# Editing an antibody Fv against a TRASH domain-containing protein

The target is a TRASH domain-containing protein: MANAIDPVCGMTVDTTSTTLTAEFQGETFYFCAPGCKKAFEKDPTSYLQQEPQESQEQASSCSCCHPQQV

The starting Fv, with heavy (HC) and light (LC) chains each numbered sequentially: VH: EVQLVQSGAEVKKPGSSVKVSCKASGGSFYHFLVSWVRQAPGQGLEWMGGILLTIDRLNYAQKFQGRVTITADESTSTAYMELSSLRSEDTAVYYCARIATRPYAKTATSWGQGTLVTVSS VL: NFMLTQPHSVSESPGKTVTISCTRSSGSIGLEAVYWYQQRPGSAPTTVIYRNDKRPSGVPDRFSGSIDSSSNSASLTISGLKTEDEADYYCQSRESGSLIWVFGGGTKLTVL

Co-folded model of the target and the binder:
Amino acid sequence: MANAIDPVCGMTVDTTSTTLTAEFQGETFYFCAPGCKKAFEKDPTSYLQQEPQESQEQASSCSCCHPQQV
Amino acid sequence: EVQLVQSGAEVKKPGSSVKVSCKASGGSFYHFLVSWVRQAPGQGLEWMGGILLTIDRLNYAQKFQGRVTITADESTSTAYMELSSLRSEDTAVYYCARIATRPYAKTATSWGQGTLVTVSS
Amino acid sequence: NFMLTQPHSVSESPGKTVTISCTRSSGSIGLEAVYWYQQRPGSAPTTVIYRNDKRPSGVPDRFSGSIDSSSNSASLTISGLKTEDEADYYCQSRESGSLIWVFGGGTKLTVL
């Protein structure tokens, strides 16, 4: 039995009991409701961002200002 | 961190309504579950309702069903909670809070500073 | 529907370790993520643990969260206790299939 997190609403989904899925970049995503699946499919990358460019880095609010080249 | 800034304290008469605002300064409510929580004097935290704008979904606590309305204005990054038919028992501090729903978000849950609503005759 | 049960109060000396439990009455703890909030008197809550065991930026690493499936409980552990840790602590989780939040009753931590 396996569980996944719905990337839209943050709820836990039992992957063995749902038919609401989507494929993106070779990965299967699972959803608790059709509305979550629809929202994800319109813009999948927006739900998978780890560090959004402008909204998460206060010290690097300008995209032309490169964070230290390491 | 996004700051959640709430409207100021209010003194209300029984039977009236109050509308508390919560602005996400430097951020938005998109990709967040926004909840309204109250705390009566000397009591614990009580959930009132929440909204997930990404899919236009609302839930209200049964205790407040019919008296509470939660809305949001995406253009101003502001959420609202309106409580009608006020009673003295509704005297409390009202908080907004938001929780990220994206699985890889690094943003912590944020709380507003609270809004004291006093209901007295 | 479920409840989250916390001890009413806990106390411990500075420098020691305290654990605050949060027991879920039905359904498996931690499948819907558990959050921990700290509230000092007269202040808004702040988040000390999100998504079961993660610390927000600025929260000291002496705060940790864990899940114990055998007791169906979550725990907040605070090591190296400081007097500034004296506060009320709430656990919170969601109902499956809804946006509903459930809070524990809160635990008053006293640092003696």

All structures and binding effects here are computed; none come from measurements.

## Round 1: HC L52H, HC R102A, LC E32D

The predicted call on these three edits is reduced binding. In the starting design, our first template, HC Leu52 rests on target Cys9. HC Arg102 and LC Glu32 hydrogen-bond to the target backbone at Ser46 and Thr12, respectively. The variant cannot be placed reliably; shortening both hydrogen-bonding residues may hurt, but so may the polar histidine.

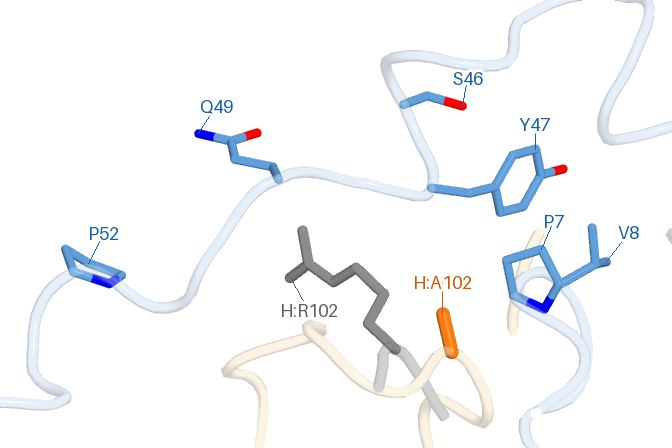
HC R102A, with the old side chain gray, the new one orange, and target residues including Ser46 and Tyr47 blue. Each close-up shows one of several predicted models, with close polar atoms joined by dashes; the description keeps to bonds found in a majority of the models.

## Round 2: HC T54P

HC T54P is expected to improve binding. In CDR-H2, threonine lies against target Val8 and Tyr47. Proline keeps only the Tyr47 contact, while LC Leu31 gains packing against target Thr12. Proline may steady the loop and seat the Fv better. This variant becomes the template.

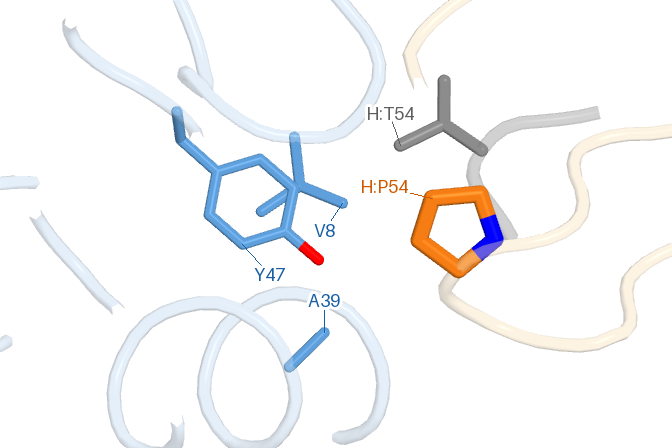
HC T54P with target Val8, Ala39 and Tyr47.

## Round 3: LC E95V

For LC E95V, we'd expect binding on par with the template's. This CDR-L3 glutamate only grazes target Met11, and valine makes no lasting contact, so little seems at stake. The edit is not kept.

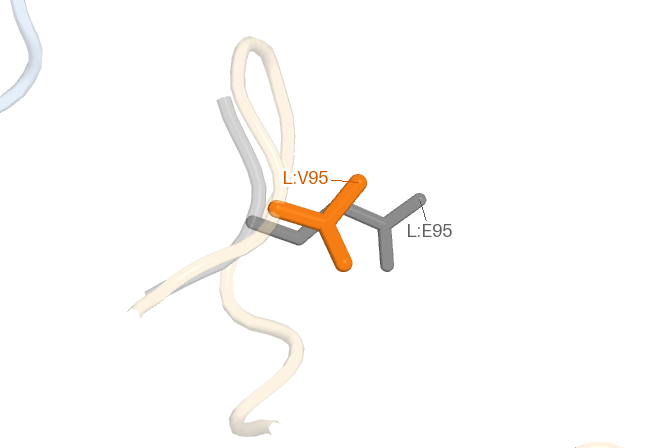
LC E95V, with no target residue close enough to draw.

## Round 4: HC F32R, HC K106L, LC L31S

Here the predicted verdict is strongly unfavorable. LC Leu31 lies against target Thr12 and hydrogen-bonds to it through its own backbone. HC Lys106 skims target Gln50 and Gln53, and HC Phe32 has no stable contact. Serine could keep a backbone bond but offers less packing surface; without a trustworthy model, the blame stays unassigned.

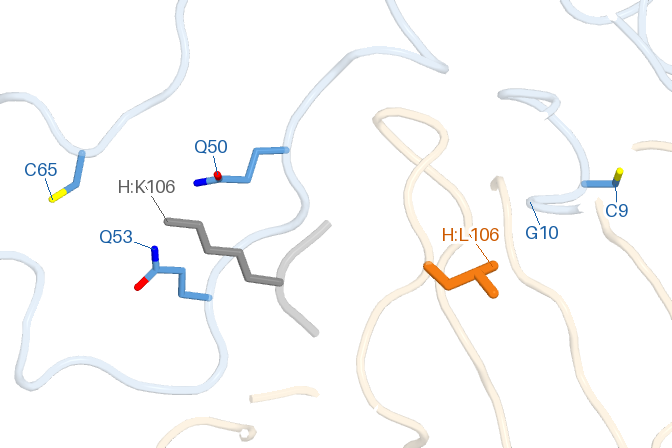
HC K106L laid onto the template's pose, with target residues including Gln50 and Gln53.

## Round 5: HC I55T, HC R98H, LC G97W

The computed call for this trio is sharply reduced binding. HC Ile55 covers Gly35 and Cys36 in a target helix, LC Gly97 brushes target Met11, and HC Arg98 has no steady partner on the target. No convincing complex emerges. Threonine may be too small and polar for the helical patch, or tryptophan may crowd CDR-L3.

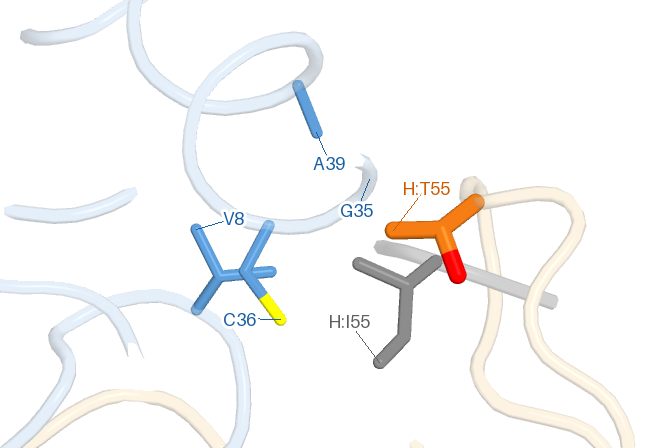
HC I55T with target Val8, Gly35, Cys36 and Ala39.

## Round 6: HC I55S, HC T101H, HC A105K

These edits are expected to weaken binding greatly. Serine strips bulk from HC Ile55, while histidine replaces HC Thr101, which hydrogen-bonds to the target's Val8 backbone and nestles against its Cys9. HC Ala105 has no regular contact to lose. The variant's placement is uncertain, but disturbing both contact sites could explain the drop.

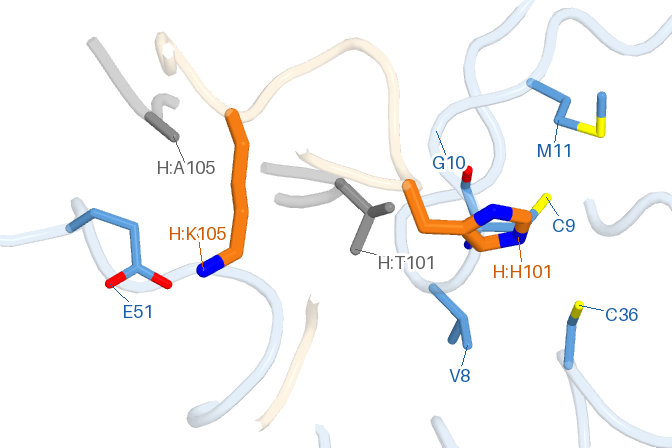
HC T101H and A105K laid onto the template's pose, with target residues including Val8, Cys9 and Glu51.

## Round 7: HC L52G, HC S110P, LC R94H

For this variant, we'd expect far weaker binding than the template's. Both chains meet target Cys9: HC Leu52 by packing, and LC Arg94 by hydrogen-bonding to its backbone while leaning on target Met11. Glycine has no side chain and histidine lacks arginine's reach, so both holds may fail. Proline could also distort CDR-H3, although HC Ser110 makes no steady contact. The model is too uncertain to tell.

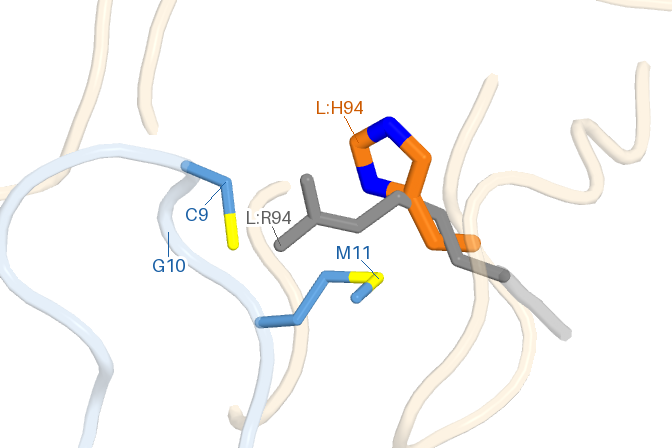
LC R94H with target Cys9, Gly10 and Met11.

## Round 8: HC I55V, HC P103I, LC S57T

Looking at these edits, the modelled verdict is heavily unfavorable. Each alters a contact: HC Ile55 with the target helix, HC Pro103 with target Pro7, and LC Ser57 with target Ser55. No dependable pose results. Losing proline's constraint on CDR-H3 is a plausible cause, but the two conservative edits are not cleared.

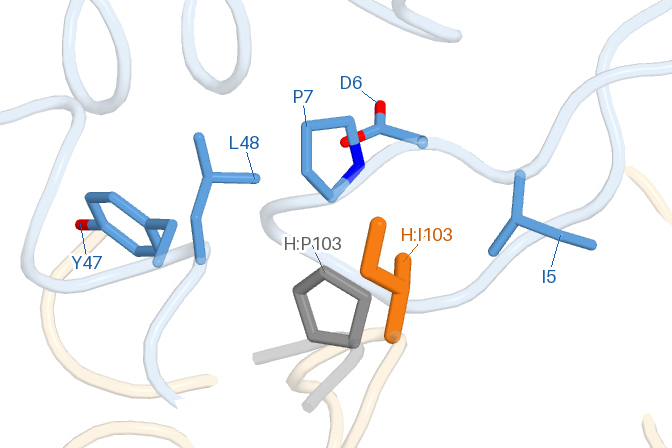
HC P103I with target residues including Pro7, Tyr47 and Leu48.

## Round 9: HC Y30D, HC A105Y, LC S57R

The prediction for this set is much reduced binding. HC Tyr30 only brushes target Tyr47, HC Ala105 lacks a steady contact, and LC Ser57 meets target Ser55. These modest contacts don't explain so large a loss, and the variant gives no reliable structure to inspect.

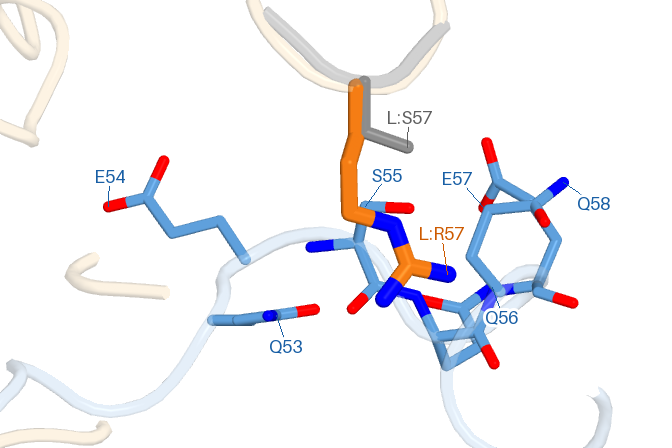
LC S57R laid onto the template's pose, with target Gln53 through Gln58.

## Round 10: HC H31L

HC H31L alone is expected to weaken binding severely. The CDR-H1 histidine lies against target Ser46 and Tyr47, whereas leucine retains only Tyr47. The Fv shifts: HC Pro54 leaves target Tyr47, HC Ile55 leaves target Cys36, and LC Leu31 loses its backbone bond to target Thr12. The flat, polar ring seems to help align the whole interface.

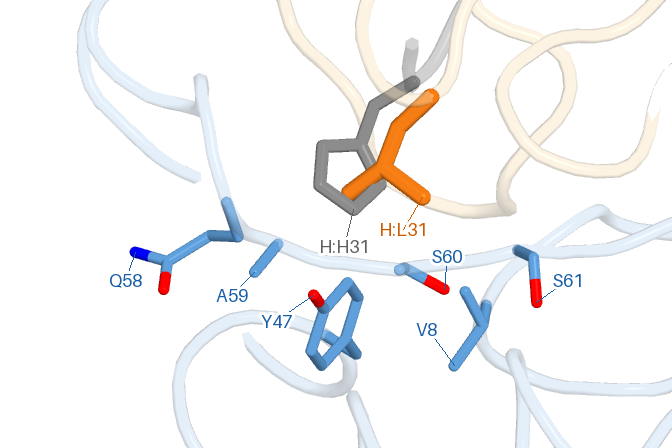
HC H31L, with the template laid onto the new pose and target residues including Val8 and Tyr47.

## Round 11: HC T101I

For HC T101I, we'd expect binding well below the template's. Threonine hydrogen-bonds to the backbone of target Val8 and touches target Cys9; with isoleucine, no credible pose appears. Isoleucine keeps the branching but trades the hydroxyl for extra hydrocarbon, suggesting that this site needs the hydrogen bond, the smaller size, or both.

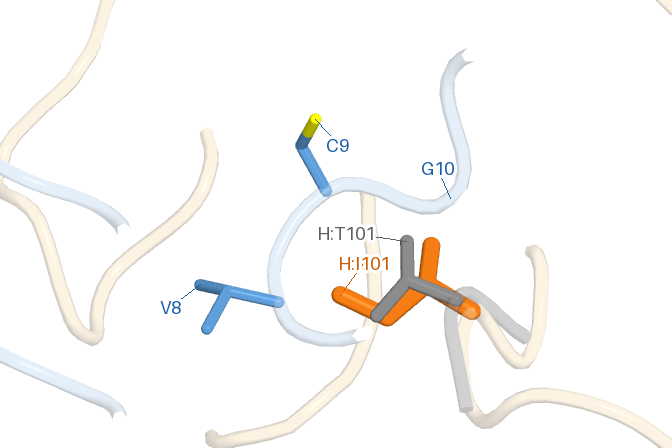
HC T101I laid onto the template's pose, with target Val8, Cys9 and Gly10.

## Round 12: HC P103Y, LC R94Q, LC G97F

The computed verdict on this combination is very unfavorable. It replaces the HC proline against target Pro7 and the LC arginine bonded to target Cys9, and adds bulk near target Met11. The new contacts cannot be read with confidence. All three positions featured in earlier large losses, but never alone, so any could be responsible.

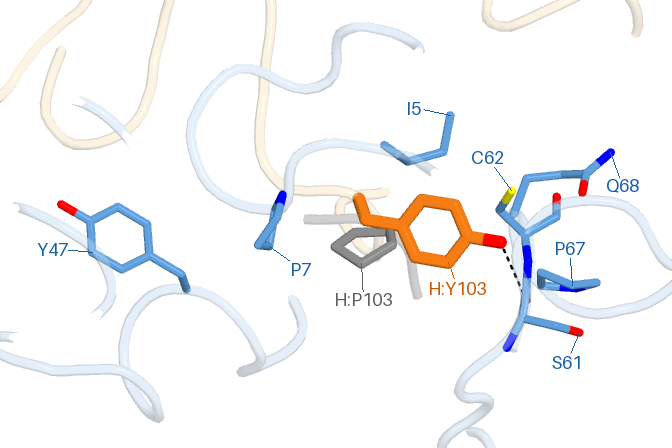
HC P103Y with target residues including Ile5, Pro7 and Tyr47.

## Round 13: LC S96E

The predicted call on LC S96E is essentially unchanged binding. Serine and glutamate alike only skim target Met11, whose uncharged side chain offers a carboxylate little. The template still carries just HC T54P.

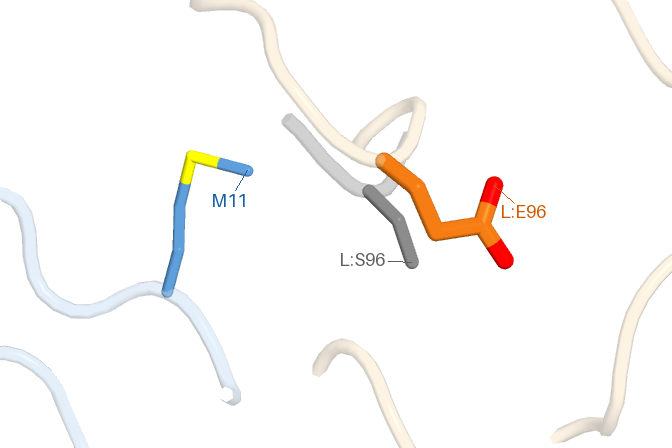
LC S96E with target Met11.

## Round 14: HC I99E, LC E32Q, LC G97K

Together these edits are expected to improve binding. LC Gln32 keeps glutamate's contact with target Met11 and its bond to the target's Thr12 backbone, and adds packing against that threonine. HC position 99 still makes no steady contact, and LC position 97 still just grazes Met11. A neutral amide may suit this target strand better than a charge, though its effect is not isolated. All three edits enter the template.

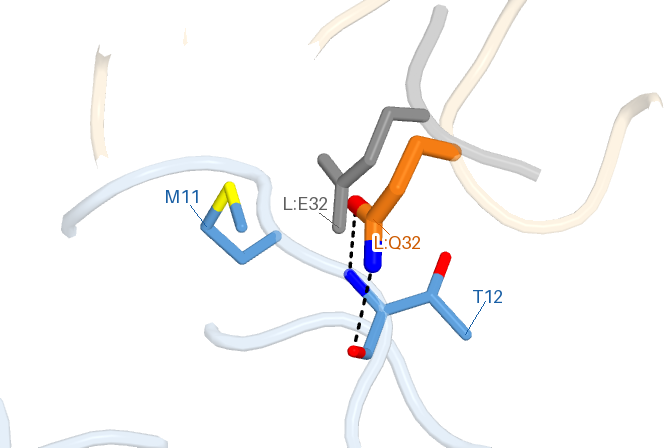
LC E32Q with target Met11 and Thr12.

## Round 15: HC F32A, HC A108G, LC S96E

For this variant, we'd expect stronger binding than the template's. Neither HC position steadily contacts the target before or after, and LC position 96 stays at the fringe of target Met11. The gains lie elsewhere: HC Arg98 forms a salt bridge with target Glu51, HC Ala100 settles against the same glutamate, and HC Pro54 reaches target Val8. Since S96E alone is neutral on the earlier template, the smaller HC residues may be letting the loops resettle. All three edits are kept.

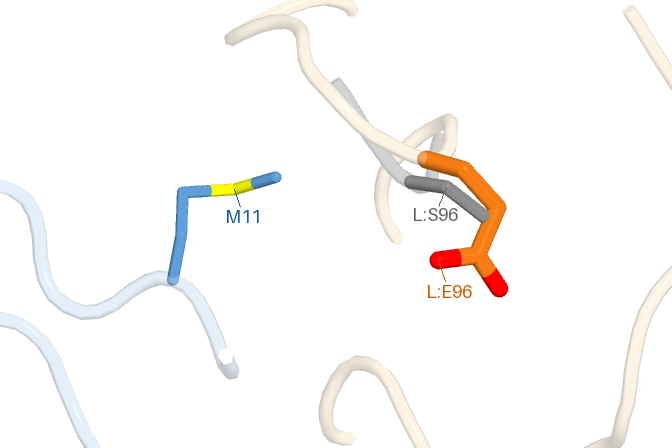
LC S96E beside target Met11.

## The resulting design

The round 15 variant is the best overall, with far better predicted binding than the start and a confidently modelled interface. It carries HC F32A, T54P, I99E and A108G, plus LC E32Q, S96E and G97K.

Its sequence: VH: EVQLVQSGAEVKKPGSSVKVSCKASGGSFYHALVSWVRQAPGQGLEWMGGILLPIDRLNYAQKFQGRVTITADESTSTAYMELSSLRSEDTAVYYCAREATRPYAKTGTSWGQGTLVTVSS VL: NFMLTQPHSVSESPGKTVTISCTRSSGSIGLQAVYWYQQRPGSAPTTVIYRNDKRPSGVPDRFSGSIDSSSNSASLTISGLKTEDEADYYCQSREEKSLIWVFGGGTKLTVL

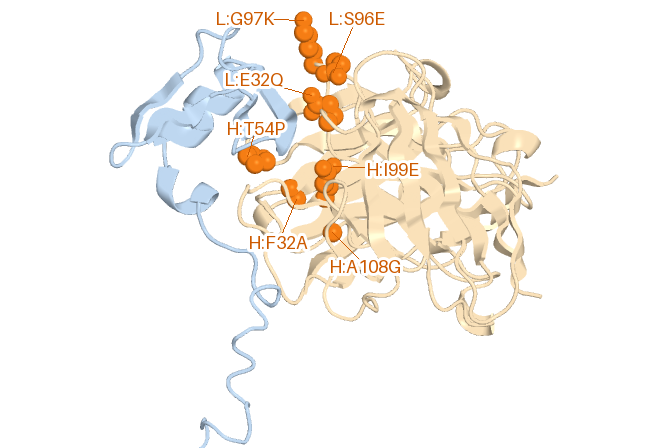
The final complex, target pale blue and binder pale orange, with side chains that differ from the start as orange spheres.

## What this target wants

The predictions favor hydrogen bonds to the target backbone: a small hydroxyl side chain at HC 101 for Val8, long arginines at LC 94 and HC 102 for Cys9 and Ser46, and probably an amide at LC 32 for Thr12.

Around these, they favor nonpolar packing, with HC Leu52 on target Cys9, HC Pro54 on Val8 and Tyr47, HC Ile55 on Gly35 and Cys36, HC Pro103 on Pro7, and LC Leu31 on Thr12. HC His31 supplies a polar ring that, in the final model, hydrogen-bonds to target Ser46, while HC Arg98 and Arg102 offer positive charge to target Glu51.

The clearest things to avoid are aliphatic replacements for HC His31 and Thr101, each predicted to be very costly alone. Shrinking HC Ile55 or replacing HC Leu52, HC Pro103 or LC Arg94 also looks risky, though only combined edits support that. The predicted gains come from keeping this core and adjusting the loops around it.